User: The target is probable chorismate pyruvate-lyase.

Target sequence: MPLKDCDQPPELSIPPTFWYRSLVAAGLYCPEVHGPARYWLTVEGSFTRALQQKCQERFHVEILREGFSTPTPEEAKRLNLAPRQLAWVREVRLCGDGRPWVLARTVIPQTCLHGHGRRLRNLGNKPLGAYLFSSPEWQRGPLETGLCKARSNGHPRLARRSLFHRGSCALLVGEYLLPRLYQSPNRG

Starting minibinder sequence: MSKKERLEKIYRLLEEAYEDQKEQFEEYKKYYDGKDREEVLKWYEEELEIRKEFIKALKELIE

Folding the sequences together gives this model.
């Protein structure tokens, strides 16, 4: 831990989240959506590239867990999976200048892992978003805005999510914003 | 757009989101078996009630 106490999340898990199809609807319940976080919630291009451009020194990915596991019931419904059907789940910290900024969670149905999709299991420390945006075969659906269940200091309050489609398969990519990403880094 | 039309548009957006979130809650009630199940379900129920009351109040302002 190279930083102040509030910079180190004690236990990392993706929080329960209320998803909204529009930023406007989310913002009516949570004014924070219209503050500094709005830029990050609305990035239309590569989210990973936007993070890299913010870095002073370096961007890196820390893998927290990756493998077959059960999506949340809501994720399963969103992806048209049977309840408790296994999917490839990848959770990472997206880190800039030695600090975590984003918890990213990707849920990949098995149908997306065939053929060219086999690469999705072998990304290692490479950012998934950069791969998806560099591949013309993947098309991103509409962005959704998430309002997260409140947890300890430093955990996400706001998130964004979209489906990515390739032919008949779709996968779900979520980015859960740690407050340090959009709040002042100096807490004085 | 008139004040009433703007409020009606907002009401429709909130109602649509509320219905989606009720459906999400039903999925959690059926299939969520995490260690924090009771806490998560309580959170969902409380948040939905707040949203229900807000939408009800907005509808009364329109009507």
């Amino acid at each position: 831990m190279p930083l102040k106490d509030c910079d180190q999340p004690p236990e990392l898990s993706i929080p329960p989240t209320f998803w909204y199809r529009s930023l406007v609807a989310a913002g009516l319940y949570c004014p924070e959506v219209h503050g500094p976080a709005r830029y990050w919630l609305t990035v239309e291009g590569s989210f990973t590239r936007a993070l890299q451009q913010k870095c002073q020194e370096r961007f890196h990915v820390e893998i927290l867990r990756e493998g077959f596991s059960t999506p949340t019931p809501e994720e399963a419904k969103r992806l048209n999976l049977a309840p408790r059907q296994l999917a490839w789940v990848r959770e990472v910290r997206l880190c800039g200048d030695g600090r975590p900024w984003v918890l990213a969670r990707t849920v990949i149905p098995q149908t997306c892992l065939h053929g060219h999709g086999r690469r999705l299991r072998n990304l290692g420390n490479k950012p998934l978003g950069a791969y998806l945006f560099s591949s013309p075969e993947w098309q991103r659906g509409p962005l959704e805005t998430g309002l997260c269940k409140a947890r300890s200091n430093g955990h996400p309050r706001l998130a964004r999510r979209s489906l990515f489609h390739r032919g008949s398969c779709a996968l779900l990519v979520g980015e859960y914003l740690l407050p340090r990403l959009y709040q002042s880094p100096n807490r004085g | 757009m008139s004040k009433k039309e703007r409020l009606e548009k907002i009401y429709r957006l909130l109602e649509e989101a509320y219905e989606d979130q009720k459906e999400q809650f039903e999925e959690y009630k059926k299939y969520y078996d995490g260690k924090d199940r009771e806490e998560v379900l309580k959170w969902y129920e409380e948040e939905l009630e707040i949203r229900k009351e807000f939408i009800k109040a907005l509808k009364e302002l329109i009507e």

Expert: All structures and binding outcomes here are computed, and none has been measured in an experiment.

User: The first trial puts valine in place of the binder's Asp20, which forms a salt bridge with the target's Arg21. What happens?

Expert: Predicted affinity is about the same, and the parent sequence stays. Valine finds no steady contact, and the binder's Glu16 and Glu23 also lose their salt bridges, suggesting that these charge pairs contribute little.

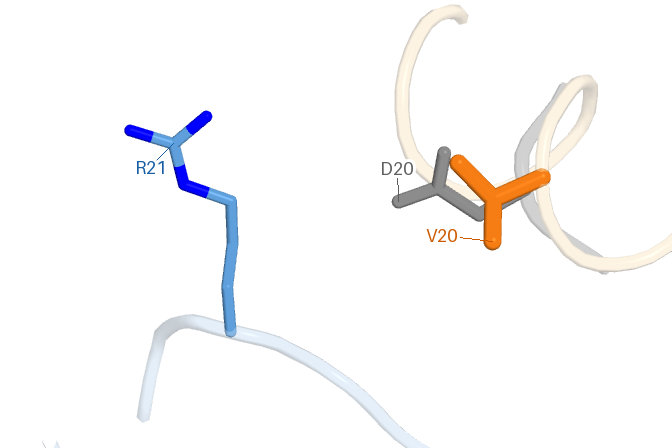
Valine in place of Asp20 near target Arg21, with the old side chain gray, the new one orange and target residues blue. Dashes in these pictures mark polar contacts in a single prediction; a bond that most other predictions lack is treated as absent in the text.

User: What about threonine in place of Glu16, tryptophan in place of Asp20, tyrosine in place of Gln21 and methionine in place of Tyr28? The two acids pair with target Arg21. Gln21 touches target Phe18 and Tyr20 and hydrogen-bonds to the Trp19 backbone, while Tyr28 rests on target Pro73 and Glu74.

Expert: Together they are expected to reduce affinity and are dropped. Thr16 has no lasting contact, Trp20 reaches target Trp19, Arg21 and Arg78, and Met28 keeps the old partners. Tyr21 still packs but loses the backbone hydrogen bond. That loss may matter, though no single substitution can be blamed.

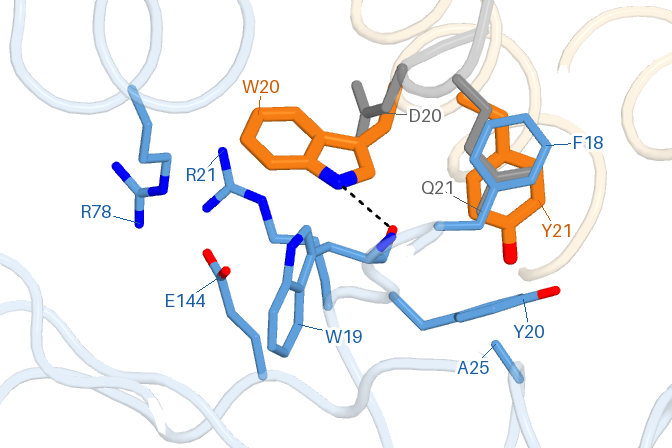
Tyrosine in place of Gln21 and tryptophan in place of Asp20, with target Phe18, Trp19, Tyr20, Arg21 and Arg78.

User: And glutamate in place of Gln24, which lies against target Glu74?

Expert: Predicted affinity is higher, and this becomes the parent sequence. Glu24 still touches Glu74, now bringing like charges together, and the binder's Glu27 loses its packing and its salt bridge to target Lys77. The contacts do not explain the gain.

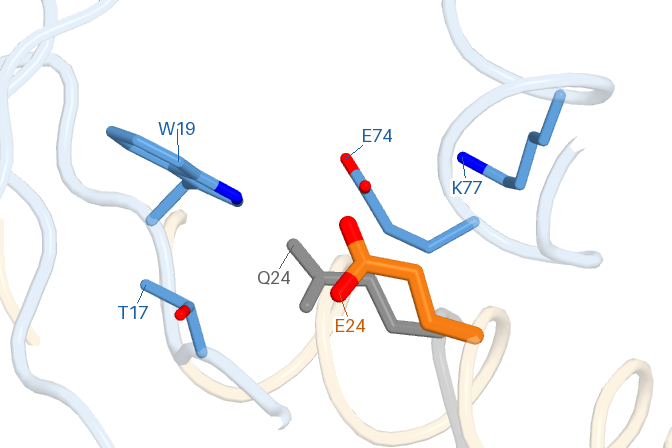
Glutamate in place of Gln24, with target Thr17, Trp19, Glu74 and Lys77.

User: How about aspartate in place of Glu63, the binder's last residue, which has no steady target contact?

Expert: Affinity is expected to hold level, so the parent sequence is retained. Aspartate makes no steady contact either, which probably explains the indifference.

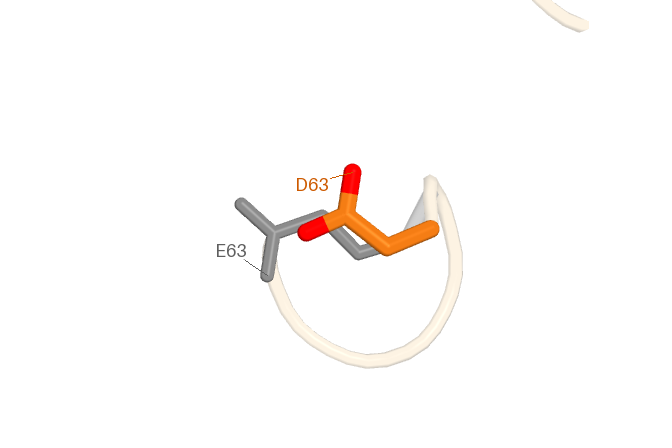
Aspartate in place of Glu63, with no target residue near enough to draw.

User: Ala17 in the first helix touches target Tyr20. What does tyrosine in its place do?

Expert: It is a comparable predicted binder and is not kept. The ring adds contact with target Arg21 and Ala25, and the residue hydrogen-bonds to the Arg21 backbone. However, binder Asp20 loses its salt bridge and Gln21 its bond to the target's Trp19 backbone, so gains and losses may cancel.

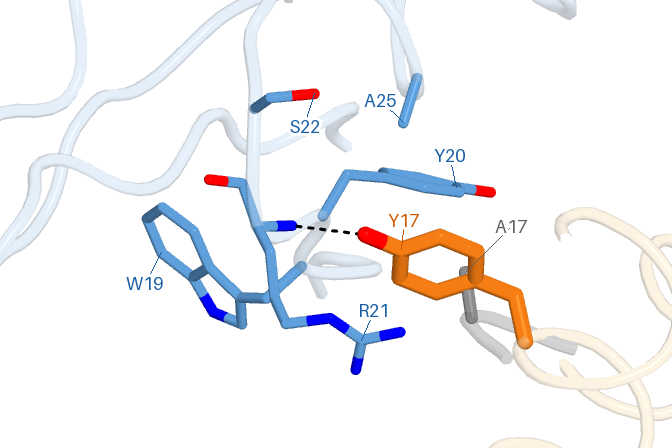
Tyrosine in place of Ala17, with target Trp19, Tyr20, Arg21, Ser22 and Ala25.

User: Consider lysine in place of Leu14, glutamate in place of Asp20, histidine in place of Tyr28 and serine in place of Val40. On the target, Leu14 touches Ala25, Leu28 and Tyr29, Asp20 pairs with Arg21, Tyr28 meets Pro73 and Glu74, and Val40 meets Pro16.

Expert: This is a poorer predicted binder, and it is set aside. Glu20 and Ser40 keep their partners. Lys14 bonds to the target's Leu28 backbone but brings charge to a hydrophobic patch, while His28 only grazes Pro73. Either could contribute to the decline.

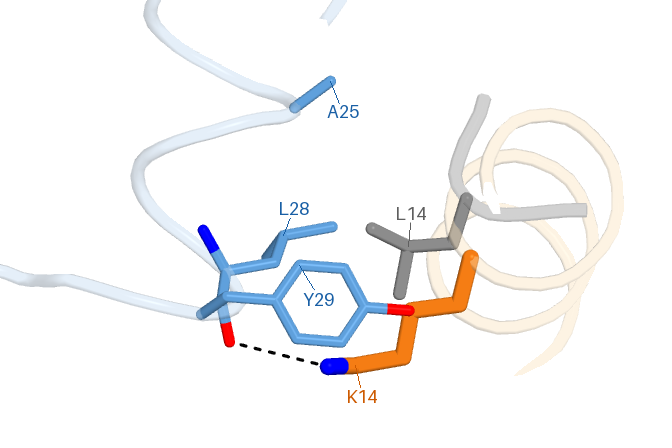
Lysine in place of Leu14, with target Ala25, Leu28 and Tyr29.

User: What of methionine in place of Tyr44, which sits on target Phe18 from the second helix?

Expert: Predicted affinity hardly moves, and the parent sequence stands. Methionine also nestles against Phe18, so a flexible hydrophobic side chain seems to serve as well as a ring.

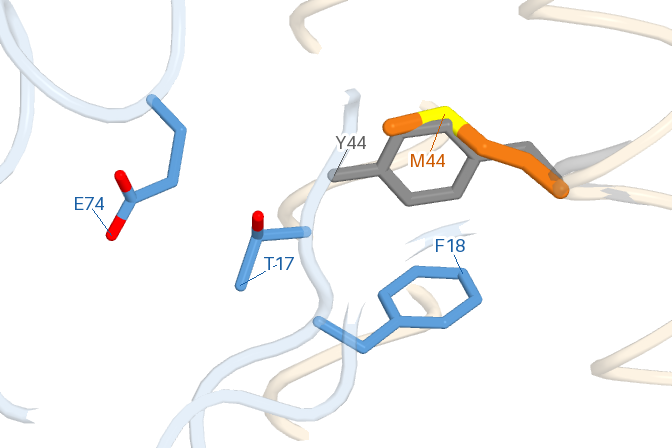
Methionine in place of Tyr44, with target Thr17, Phe18 and Glu74.

User: And tryptophan in place of Tyr28, which lies against target Pro73 and Glu74?

Expert: This is expected to reduce affinity sharply and is rejected. Tryptophan contacts target Thr72 and Pro73, while binder Tyr31 loses target Pro83 and Tyr32 loses Pro73. The larger ring may disturb how this group of tyrosines fits the prolines.

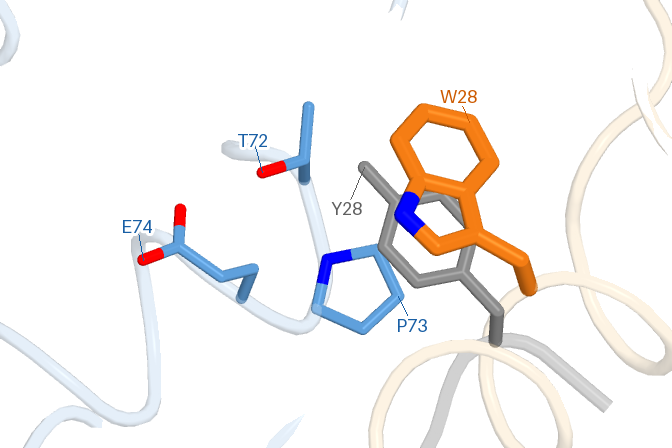
Tryptophan in place of Tyr28, with target Thr72, Pro73 and Glu74.

User: Take lysine in place of Glu23, methionine in place of Tyr31, arginine in place of Tyr44 and tyrosine in place of Arg51. On the target, Glu23 pairs with Lys77, Tyr31 touches Pro83, and Tyr44 touches Phe18. Arg51 lies along Phe18 and Tyr29 and hydrogen-bonds to Tyr20.

Expert: Predicted affinity is far lower, and the set is discarded. The variant has no reliable modelled placement, so its contacts are unknown. Positive charge near target Lys77 or Phe18 could be unfavorable, but that is conjecture.

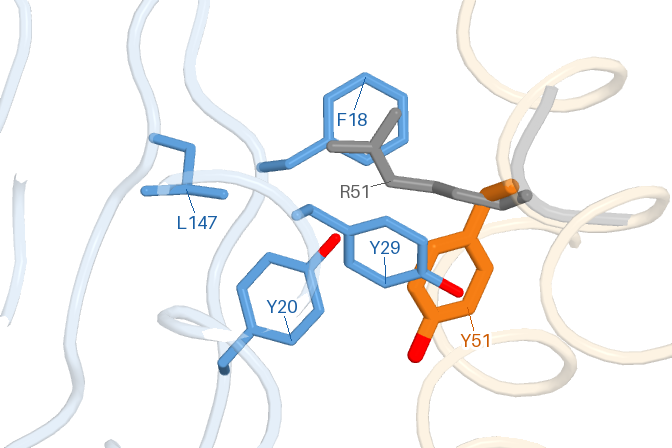
Tyrosine in place of Arg51, overlaid on the parent sequence's pose, with target Phe18, Tyr20, Tyr29 and Leu147.

User: What about tryptophan in place of Lys30, which only brushes target Arg84?

Expert: The result is a poorer predicted binder, so lysine stays. Tryptophan finds no steady partner, and binder Tyr28 loses contact with target Pro73 and Glu74. The cost may therefore be indirect.

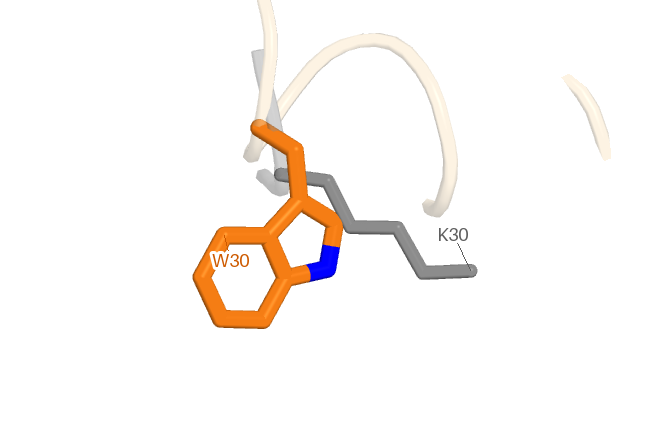
Tryptophan in place of Lys30, with the old binder overlaid on the new pose and no target residue near enough to draw.

User: And tryptophan in place of Glu16, which touches target Arg21 and forms a salt bridge with it?

Expert: Affinity is expected to stay much the same, as does the parent sequence. Tryptophan makes only glancing contact with Arg21, again suggesting that this salt bridge is dispensable.

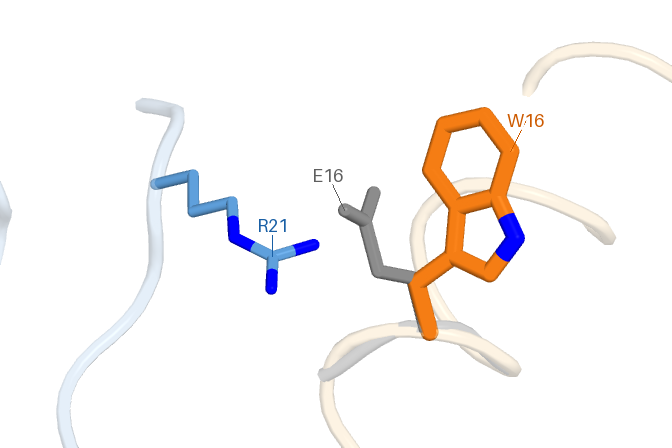
Tryptophan in place of Glu16, beside target Arg21.

User: Consider methionine in place of Leu14, asparagine in place of Gln21, leucine in place of Glu27 and methionine in place of Tyr44. On the target, Leu14 touches Ala25, Leu28 and Tyr29, and Gln21 touches Phe18 and bonds to the Trp19 backbone. Glu27 skims Pro73 and Lys77, and Tyr44 rests on Phe18.

Expert: The combination is expected to enhance affinity and becomes the parent sequence. Met14 lies on target Leu28 and Tyr29, with a backbone hydrogen bond to the latter. Asn21 keeps the Trp19 bond and adds one to Tyr20, and binder Glu24 now bonds to the Trp19 backbone too. Leu27 settles against Pro73 and Lys77, while Met44 stays on Phe18. Added hydrogen bonding and closer packing plausibly help. Met44 was neutral alone, and the others cannot be credited separately.

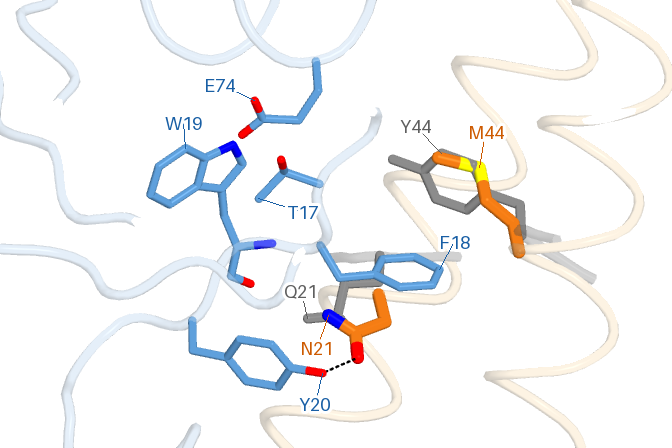
Asparagine in place of Gln21 and methionine in place of Tyr44, with target Thr17, Phe18, Trp19, Tyr20 and Glu74.

User: How about leucine in place of Asn21, glutamine in place of Glu24, aspartate in place of Tyr31 and lysine in place of Trp43? On the target, Asn21 bonds to Trp19 and Tyr20, and Glu24 bonds to Trp19 near Phe18 and Glu74. Tyr31 contacts Pro73, Pro83 and Arg84, while Trp43 spans Pro16, Thr17, Phe18, Cys148 and Lys149.

Expert: Predicted affinity is lower, and none is carried forward. Gln24 keeps its backbone bond, but Leu21 cannot make asparagine's hydrogen bonds, and Asp31 loses the one to Arg84. Lys43 packs only against Lys149 and sits near the like-charged target Arg151. Lost hydrogen bonding and aromatic coverage may share the blame.

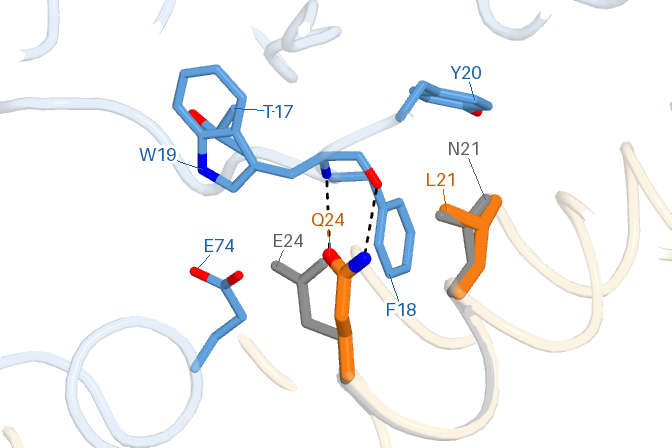
Glutamine in place of Glu24 and leucine in place of Asn21, with target Thr17, Phe18, Trp19, Tyr20 and Glu74.

User: What about leucine in place of Ile10, valine in place of Met14, tyrosine in place of Val40 and leucine in place of Arg51? On the target, Ile10 touches Leu28, Met14 covers Leu28 and Tyr29, and Val40 meets Pro16. Arg51 touches Tyr29 and bonds to Tyr20.

Expert: These make a poorer predicted binder and are dropped. Leu10 and Tyr40 keep their partners, but the short Val14 scarcely reaches Leu28. Leu51 retains Tyr29 without the Tyr20 bond, and binder Asn21 loses its bond to target Trp19. Any of these losses could matter.

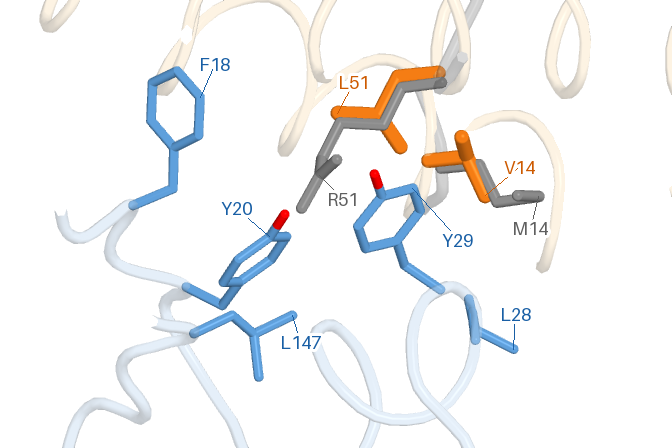
Leucine in place of Arg51 and valine in place of Met14, with target Phe18, Tyr20, Leu28, Tyr29 and Leu147.

User: And valine in place of Ile10, which rests on target Leu28?

Expert: Predicted affinity is essentially unchanged, so isoleucine stays. Valine still reaches Leu28, suggesting that a smaller hydrophobic residue suffices.

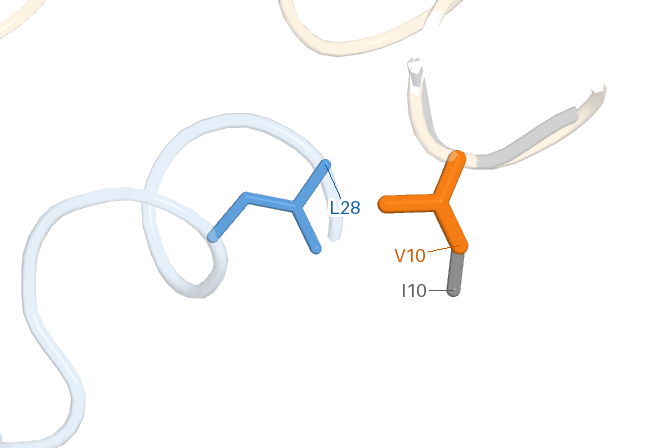
Valine in place of Ile10, beside target Leu28.

User: Which design is best overall?

Expert: The best predicted binder carries Met14, Asn21, Glu24, Leu27 and Met44. Its modelled interface is confident, and its predicted affinity is higher than the starting design's.

Final sequence: MSKKERLEKIYRLMEEAYEDNKEEFELYKKYYDGKDREEVLKWMEEELEIRKEFIKALKELIE

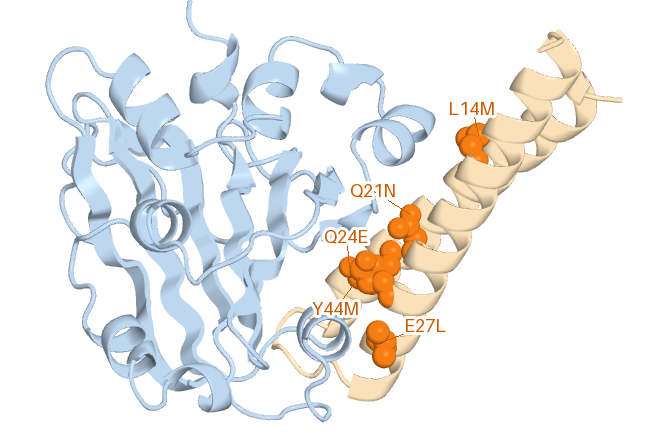
The final complex, with the target pale blue, the binder pale orange and side chains that differ from the start as orange spheres.

User: What does this target want from a binder?

Expert: The predictions favor hydrophobic coverage around a hydrogen-bonded center. At the target's Phe18 to Tyr20 strand, they favor a small amide at binder position 21, glutamate at 24 and arginine at 51. Tryptophan at 43 and methionine or tyrosine at 44 cover target Phe18. Target Leu28 and Tyr29 suit a long hydrophobic residue at 14, while target Pro73 and Pro83 suit leucine at 27 and tyrosines at 28 and 31. Much of this rests on grouped substitutions, so individual contributions are uncertain.

Binder positions 10, 16, 17, 20 and 63 each tolerate a substitution, and the salt bridges to target Arg21 appear optional. The predictions most directly disfavor tryptophan at 28 and, less strongly, at 30. More tentatively, they argue against charged or short residues at 14, bulky nonpolar or aromatic residues at 21, and replacing Trp43 or Arg51.